Researcher: The target is a bacterial GST N-terminal domain-containing protein.

Target sequence: MSNVIVYTLRNCPTCDVARAALRERGIEFEERRVDENEEWWEEALKYAFTVPIIIWDEDDVEVGWEGDHG

Starting minibinder sequence: PLPISRAEQERLKERVVRLVNAHPNDLERLRREVIAAFDETFGGLSGMMRQMIDKTFEEMAELPLKTAAARKRTYTEALLFLVSILVNMHNQ

Computed backbone of the complex, before any changes:
């Protein structure tokens, strides 16, 4: 069972690419839009000052997607 | 309040870059200048916006950034991220 979490922002092309890629791979994920929820924004800040942020696993955090972000 | 245009957002981003480059070693001064810039751009700051600015500065202050160059890169990244979020919240 996958517990993948993705932090995103509206008007973020890299976030759109990541979301589409995860869906194409059949990976279930929980999307947390940081511009819609201050608590999710505060959580994201502990990892990076950019999106997307993908929490693959407790110890496997990816900042950005394929070398891009924003 | 009026929506922030793309041009206004870009001008705010440019102003943030200049402020970080001018004050990479003085977070208290940088915070005051950023608050002033955001207040001017958004036509006032809500309590939530002010809390988000303060939280960003708290996170920046906790980082062990040892050089002015590292501070300039990281503070710019953090504040431009904050600009994007605040504009999205303000316009929507």
């Amino acid at each position: 069972m996958s517990n993948v979490i993705v932090y995103t922002l509206r008007n973020c092309p890299t976030c759109d690419v990541a979301r589409a890629a995860l869906r194409e791979r059949g990976i279930e994920f929980e999307e947390r839009r940081v511009d819609e929820n201050e608590e999710w924004w505060e959580e994201a800040l502990k990892y990076a000052f950019t999106v997307p942020i993908i929490i693959w696993d407790e110890d496997d955090v990816e900042v950005g997607w394929e070398g891009d972000h924003g | 309040p009026l929506p922030i245009s793309r041009a206004e957002q870009e001008r705010l981003k440019e102003r943030v870059v200049r402020l970080v480059n001018a004050h990479p070693n003085d977070l208290e001064r940088l915070r005051r200048e950023v608050i002033a810039a955001f207040d001017e751009t958004f036509g006032g700051l809500s309590g939530m916006m002010r809390q988000m600015i303060d939280k960003t500065f708290e996170e920046m202050a906790e980082l062990p950034l040892k050089t002015a160059a590292a501070r300039k890169r990281t503070y710019t990244e953090a504040l431009l991220f904050l600009v994007s979020i605040l504009v999205n919240m303000h316009n929507q």

Modeller: Every structure and effect on binding here is computed rather than measured, reflecting how a structure prediction model judges the interface.

Researcher: What does Ser5→Thr + Ala78→Arg do to the binder?

Modeller: It is expected to hurt badly, and no reliable bound arrangement emerges. Loop residue Ser5 has no steady target contact, while Ala78 in helix 4 rests against target Phe49. A long, charged arginine probably fits poorly there, though the two mutations aren't separated.

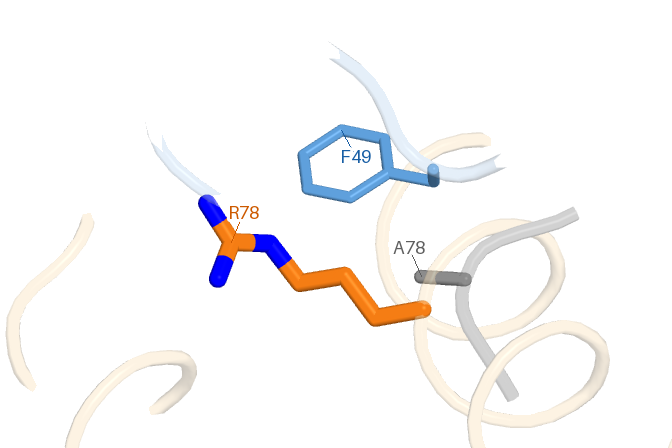
Ala78→Arg beside target Phe49, with the old side chain gray, the new one orange and the target blue. Here and below, any dashes link polar atoms that lie close in one sampled model; a bond that most other predictions lack is treated as absent in the text.

Researcher: And Phe81→Val + Asn88→Gly, both in helix 4?

Modeller: The predicted effect is strongly negative, leaving the binder's placement uncertain. Phe81 lies against target Leu45, Phe49, Thr50 and Val51, and Asn88 hydrogen-bonds to target Asp35 and the Arg10 backbone. Losing either the aromatic bulk or those bonds could be responsible.

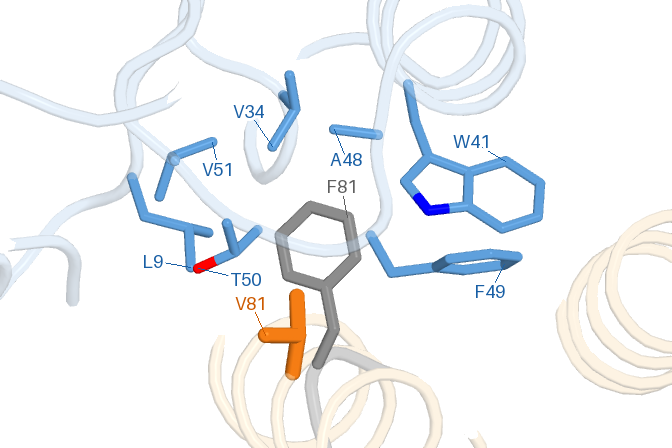
Phe81→Val among target residues including Phe49, Thr50 and Val51.

Researcher: What about Met52→Leu + Glu59→Asp in helix 3?

Modeller: That pair is expected to hurt greatly, with no convincing complex. Met52 touches target Glu38 and Trp41, while Glu59 meets target Leu45 and Phe49 and forms a salt bridge with Lys46. The replacements are chemically similar but shorter, so either may lack the reach.

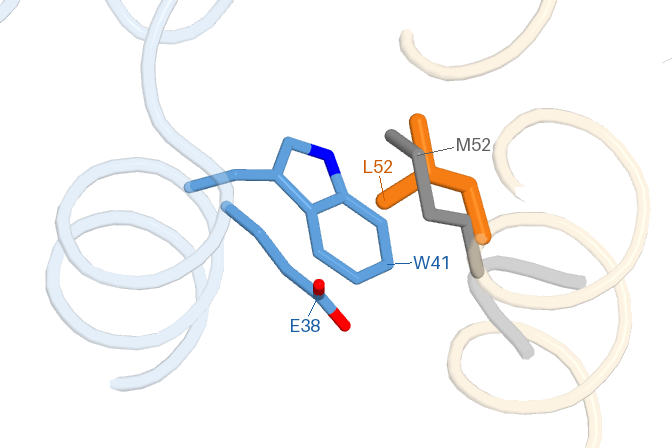
Met52→Leu near target Glu38 and Trp41.

Researcher: How does Gln92→Tyr fare, at the binder's tail?

Modeller: Its predicted effect is neutral. Both side chains lean on target Arg10, and the ring finds no new partner. The starting design remains the current lead.

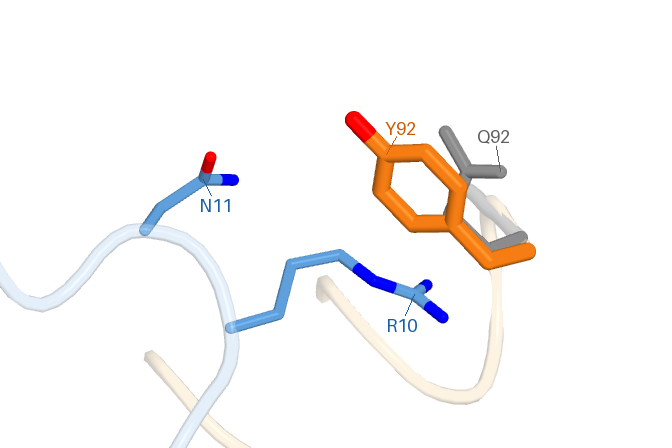
Gln92→Tyr beside target Arg10 and Asn11.

Researcher: And Ile85→Met + Gln92→Ile?

Modeller: A large negative effect is predicted. In helix 4, Met85 keeps isoleucine's contacts with target Val34, Asp35 and Trp41 and adds Leu9, while Ile92 stays against target Arg10. Binder Phe81 gains target Trp41, but binder Met52 loses target Glu38. Methionine may crowd the site, although neither mutation can be blamed alone.

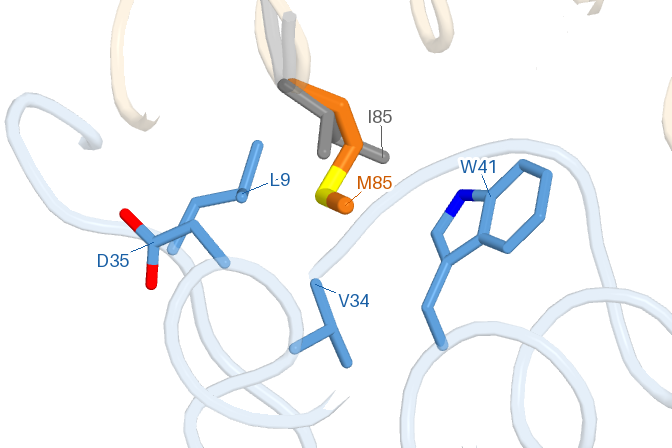
Ile85→Met among target Leu9, Val34, Asp35 and Trp41.

Researcher: What happens with Leu82→Phe in helix 4?

Modeller: It is expected to hurt. Leucine only grazes target Trp41, whereas phenylalanine sits against it. However, binder Thr74 and Glu77 lose target Phe49, and binder Met52 loses target Glu38. The larger ring seems to gain its contact by shifting the rest of the interface.

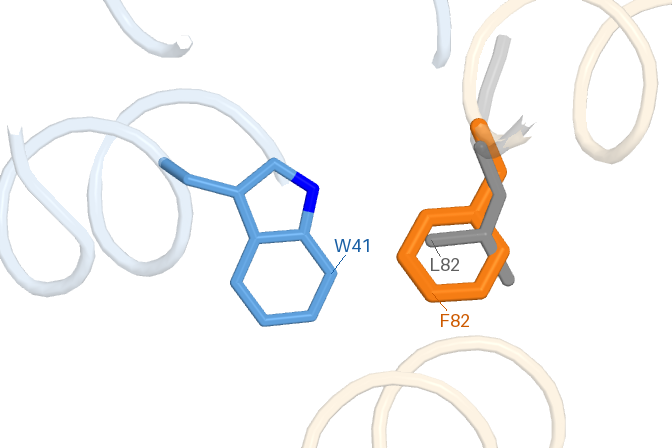
Leu82→Phe next to target Trp41.

Researcher: And Asn88→His?

Modeller: The predicted effect is negative. Histidine still touches target Asp35 but lacks asparagine's hydrogen bonds to it and to the Arg10 backbone. Binder Ile85 and Gln92 also lose those respective partners. The geometry of asparagine's amide appears to matter beyond simply being polar.

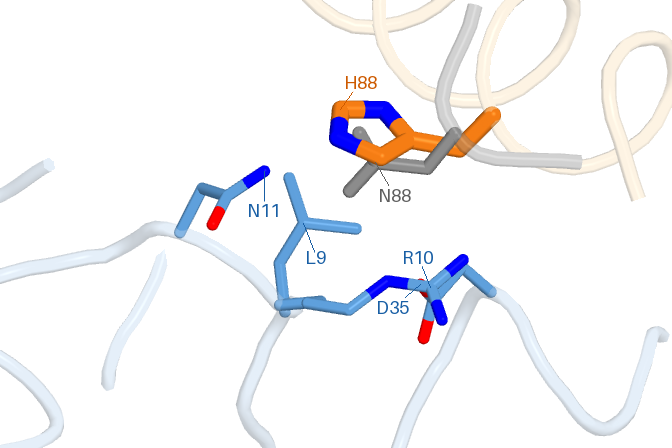
Asn88→His near target Arg10, Asn11 and Asp35.

Researcher: What about Gln51→Arg + Thr56→Ile in helix 3?

Modeller: This design is expected to help and becomes the current lead. Gln51 hardly reaches target Glu38, but arginine forms a salt bridge with it. Thr56 only brushes target Trp41 and Leu45, whereas isoleucine settles against both and Phe49, suiting that hydrophobic patch. Binder Phe81 and Leu82 also gain target Trp41, binder Lys55 trades it for target Glu42, and binder Met52 loses target Glu38. Either mutation, or both, could supply the benefit.

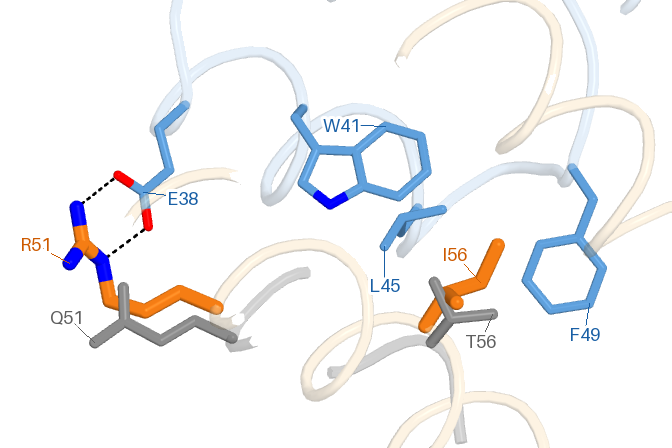
Gln51→Arg + Thr56→Ile facing target Glu38, Trp41, Leu45 and Phe49.

Researcher: What does Pro64→His do on that background?

Modeller: Essentially no change is predicted, so proline stays. Neither residue holds a contact with the target from this loop.

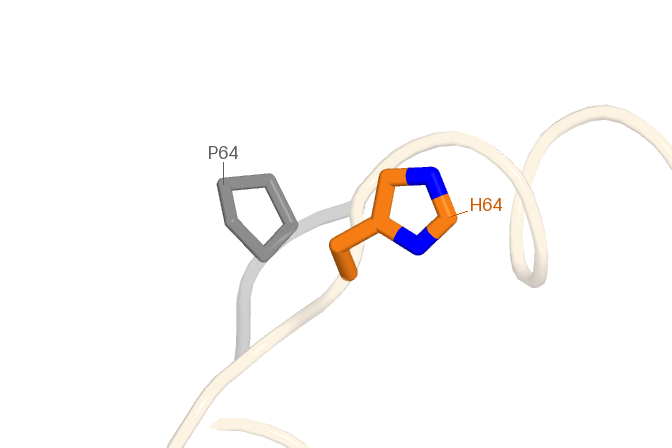
Pro64→His, with no target residue close enough to draw.

Researcher: And Ala78→Asn?

Modeller: It is expected to hurt severely, and the binder no longer docks convincingly. Alanine's methyl group sits against target Phe49. Together with the earlier arginine design, this suggests a tight spot unsuited to larger, polar side chains.

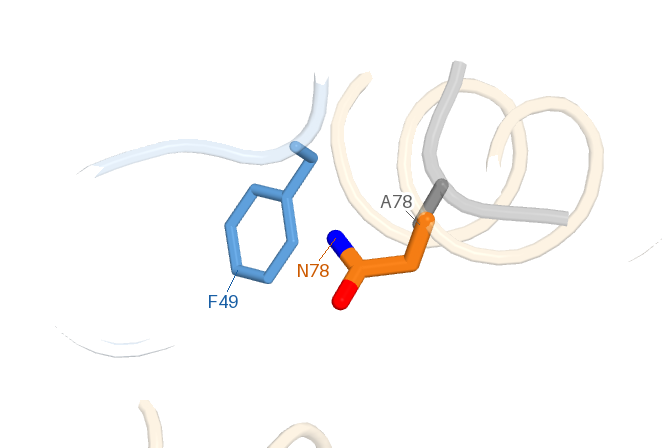
Ala78→Asn beside target Phe49.

Researcher: How about Lys55→Trp in helix 3?

Modeller: The predicted effect is strongly negative. Lysine lies against target Glu42 and Leu45, near the like-charged Lys46. Tryptophan removes that charge and contacts target Trp41 and Glu42, while binder Met48 gains target Asn37. These contacts don't explain the drop.

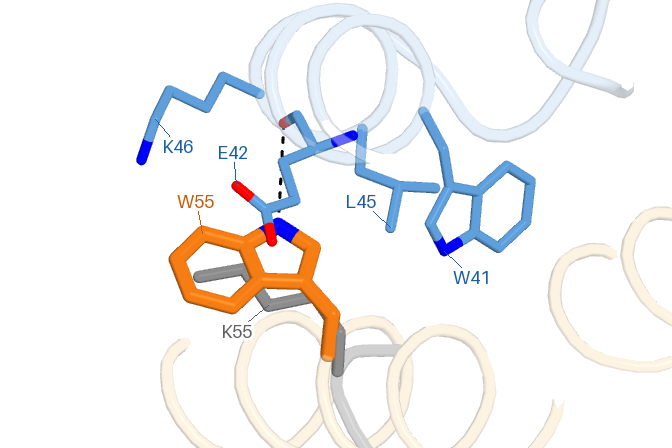
Lys55→Trp among target Trp41, Glu42, Leu45 and Lys46.

Researcher: And Arg51→Pro?

Modeller: That is expected to hurt. The salt bridge to target Glu38 disappears, and proline scarcely reaches that residue. Proline can also distort a helix, so the lost charge may be only part of the cause.

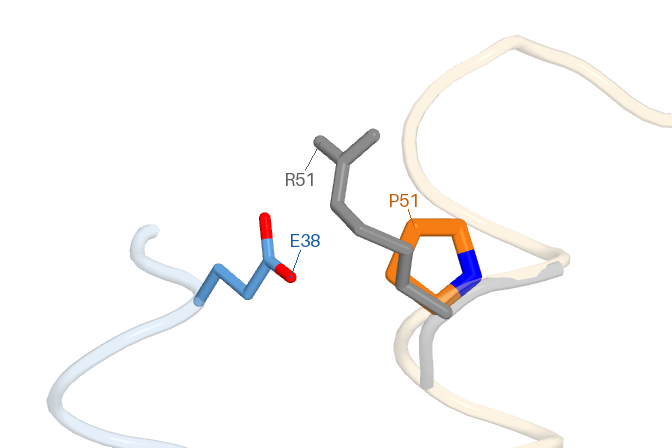
Arg51→Pro next to target Glu38.

Researcher: What does Lys55→Thr do?

Modeller: The predicted effect is neutral, so lysine stays. Threonine contacts target Trp41 and Glu42, as tryptophan does, hinting that tryptophan's problem is bulk. Elsewhere, binder Gln92 gains a hydrogen bond to target Arg10, while binder Ile85 loses target Val34.

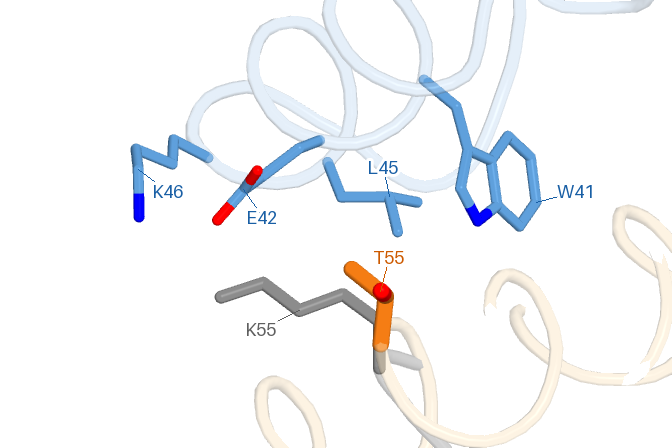
Lys55→Thr among target Trp41, Glu42, Leu45 and Lys46.

Researcher: And Ile56→Lys?

Modeller: A large negative effect is predicted, with no dependable bound structure. Isoleucine covers target Trp41, Leu45 and Phe49. Lysine would probably bury a charge among these hydrophobic side chains.

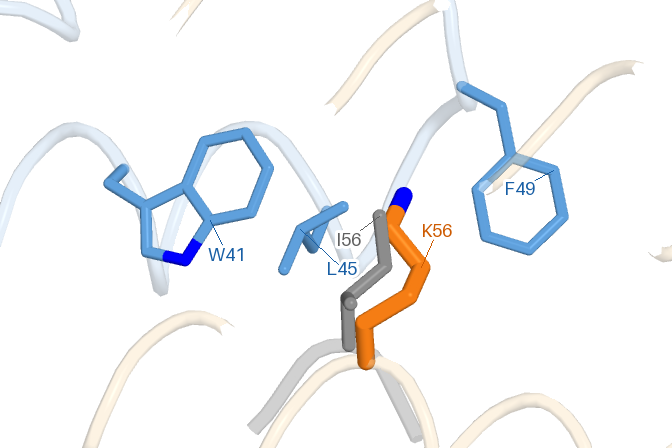
Ile56→Lys facing target Trp41, Leu45 and Phe49.

Researcher: How does Glu59→Val fare?

Modeller: It is expected to help, and joins the current lead. On this background, Glu59 touches target Leu45 and Phe49 without its original salt bridge. Valine keeps both contacts, although binder Met60 loses Phe49. A nonpolar side chain likely suits this patch better than an unpaired acid, which is compatible with the earlier aspartate design.

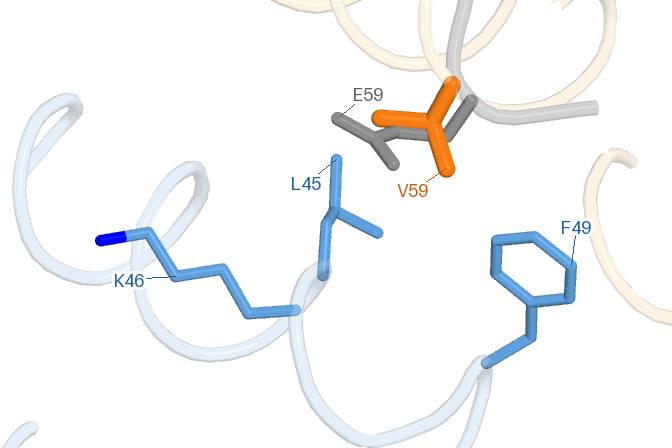
Glu59→Val near target Leu45, Lys46 and Phe49.

Researcher: What about Ile85→Ala?

Modeller: The predicted effect is positive, so alanine is carried forward. Isoleucine contacts target Leu9, Val34, Asp35 and Trp41, while alanine keeps only Trp41. Lost contacts don't themselves explain a gain, but a small residue may let helix 4 seat better. That would also fit the poor showing of the design containing Met85.

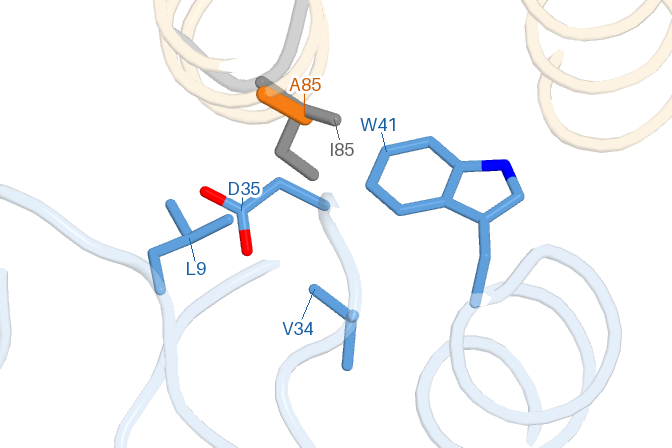
Ile85→Ala among target Leu9, Val34, Asp35 and Trp41.

Researcher: And Met48→Ile in helix 3?

Modeller: It is expected to make little difference, so methionine stays. Met48 touches target Asn37 and Glu38, and isoleucine keeps only Glu38. Binder Arg51 also loses its packing against that glutamate, apparently at little cost.

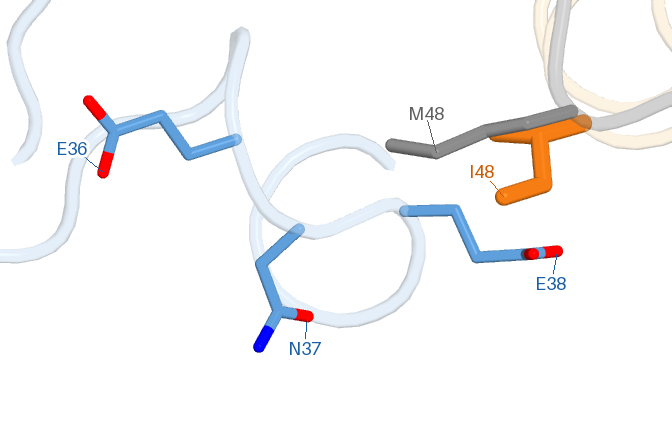
Met48→Ile near target Glu36, Asn37 and Glu38.

Researcher: Which design comes out best overall?

Modeller: The one carrying Gln51→Arg + Thr56→Ile + Glu59→Val + Ile85→Ala, which has a confidently modelled interface and is predicted to be far better than the start.

Its sequence: PLPISRAEQERLKERVVRLVNAHPNDLERLRREVIAAFDETFGGLSGMMRRMIDKIFEVMAELPLKTAAARKRTYTEALLFLVSALVNMHNQ

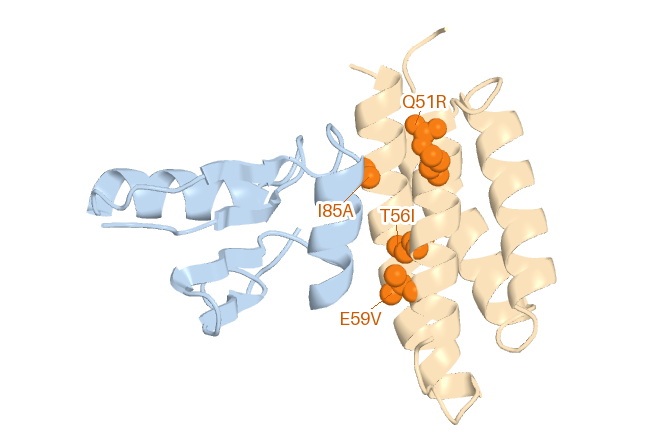
The whole final complex, with the target pale blue, the binder pale orange and side chains that differ from the start as orange spheres.

Researcher: So what does this target want from a binder?

Modeller: The predictions favor close-fitting nonpolar cover for target Trp41, Leu45 and Phe49. Binder Ile56, Val59 and aromatic Phe81 supply it, supported by Met52 and Leu82, with small alanines at 78 and 85. Around that patch they favor specific polar partners: binder Arg51 pairing with target Glu38, and binder Asn88 hydrogen-bonding to target Asn11, Asp35 and the Arg10 backbone. Binder positions 48, 55, 64 and 92 each tolerate a substitution.

On the binder, they disfavor lysine at 56, larger polar residues at 78, proline at 51, histidine at 88, and bulky aromatics at 55 or 82. A side chain's fit appears to matter more than how many target residues it touches.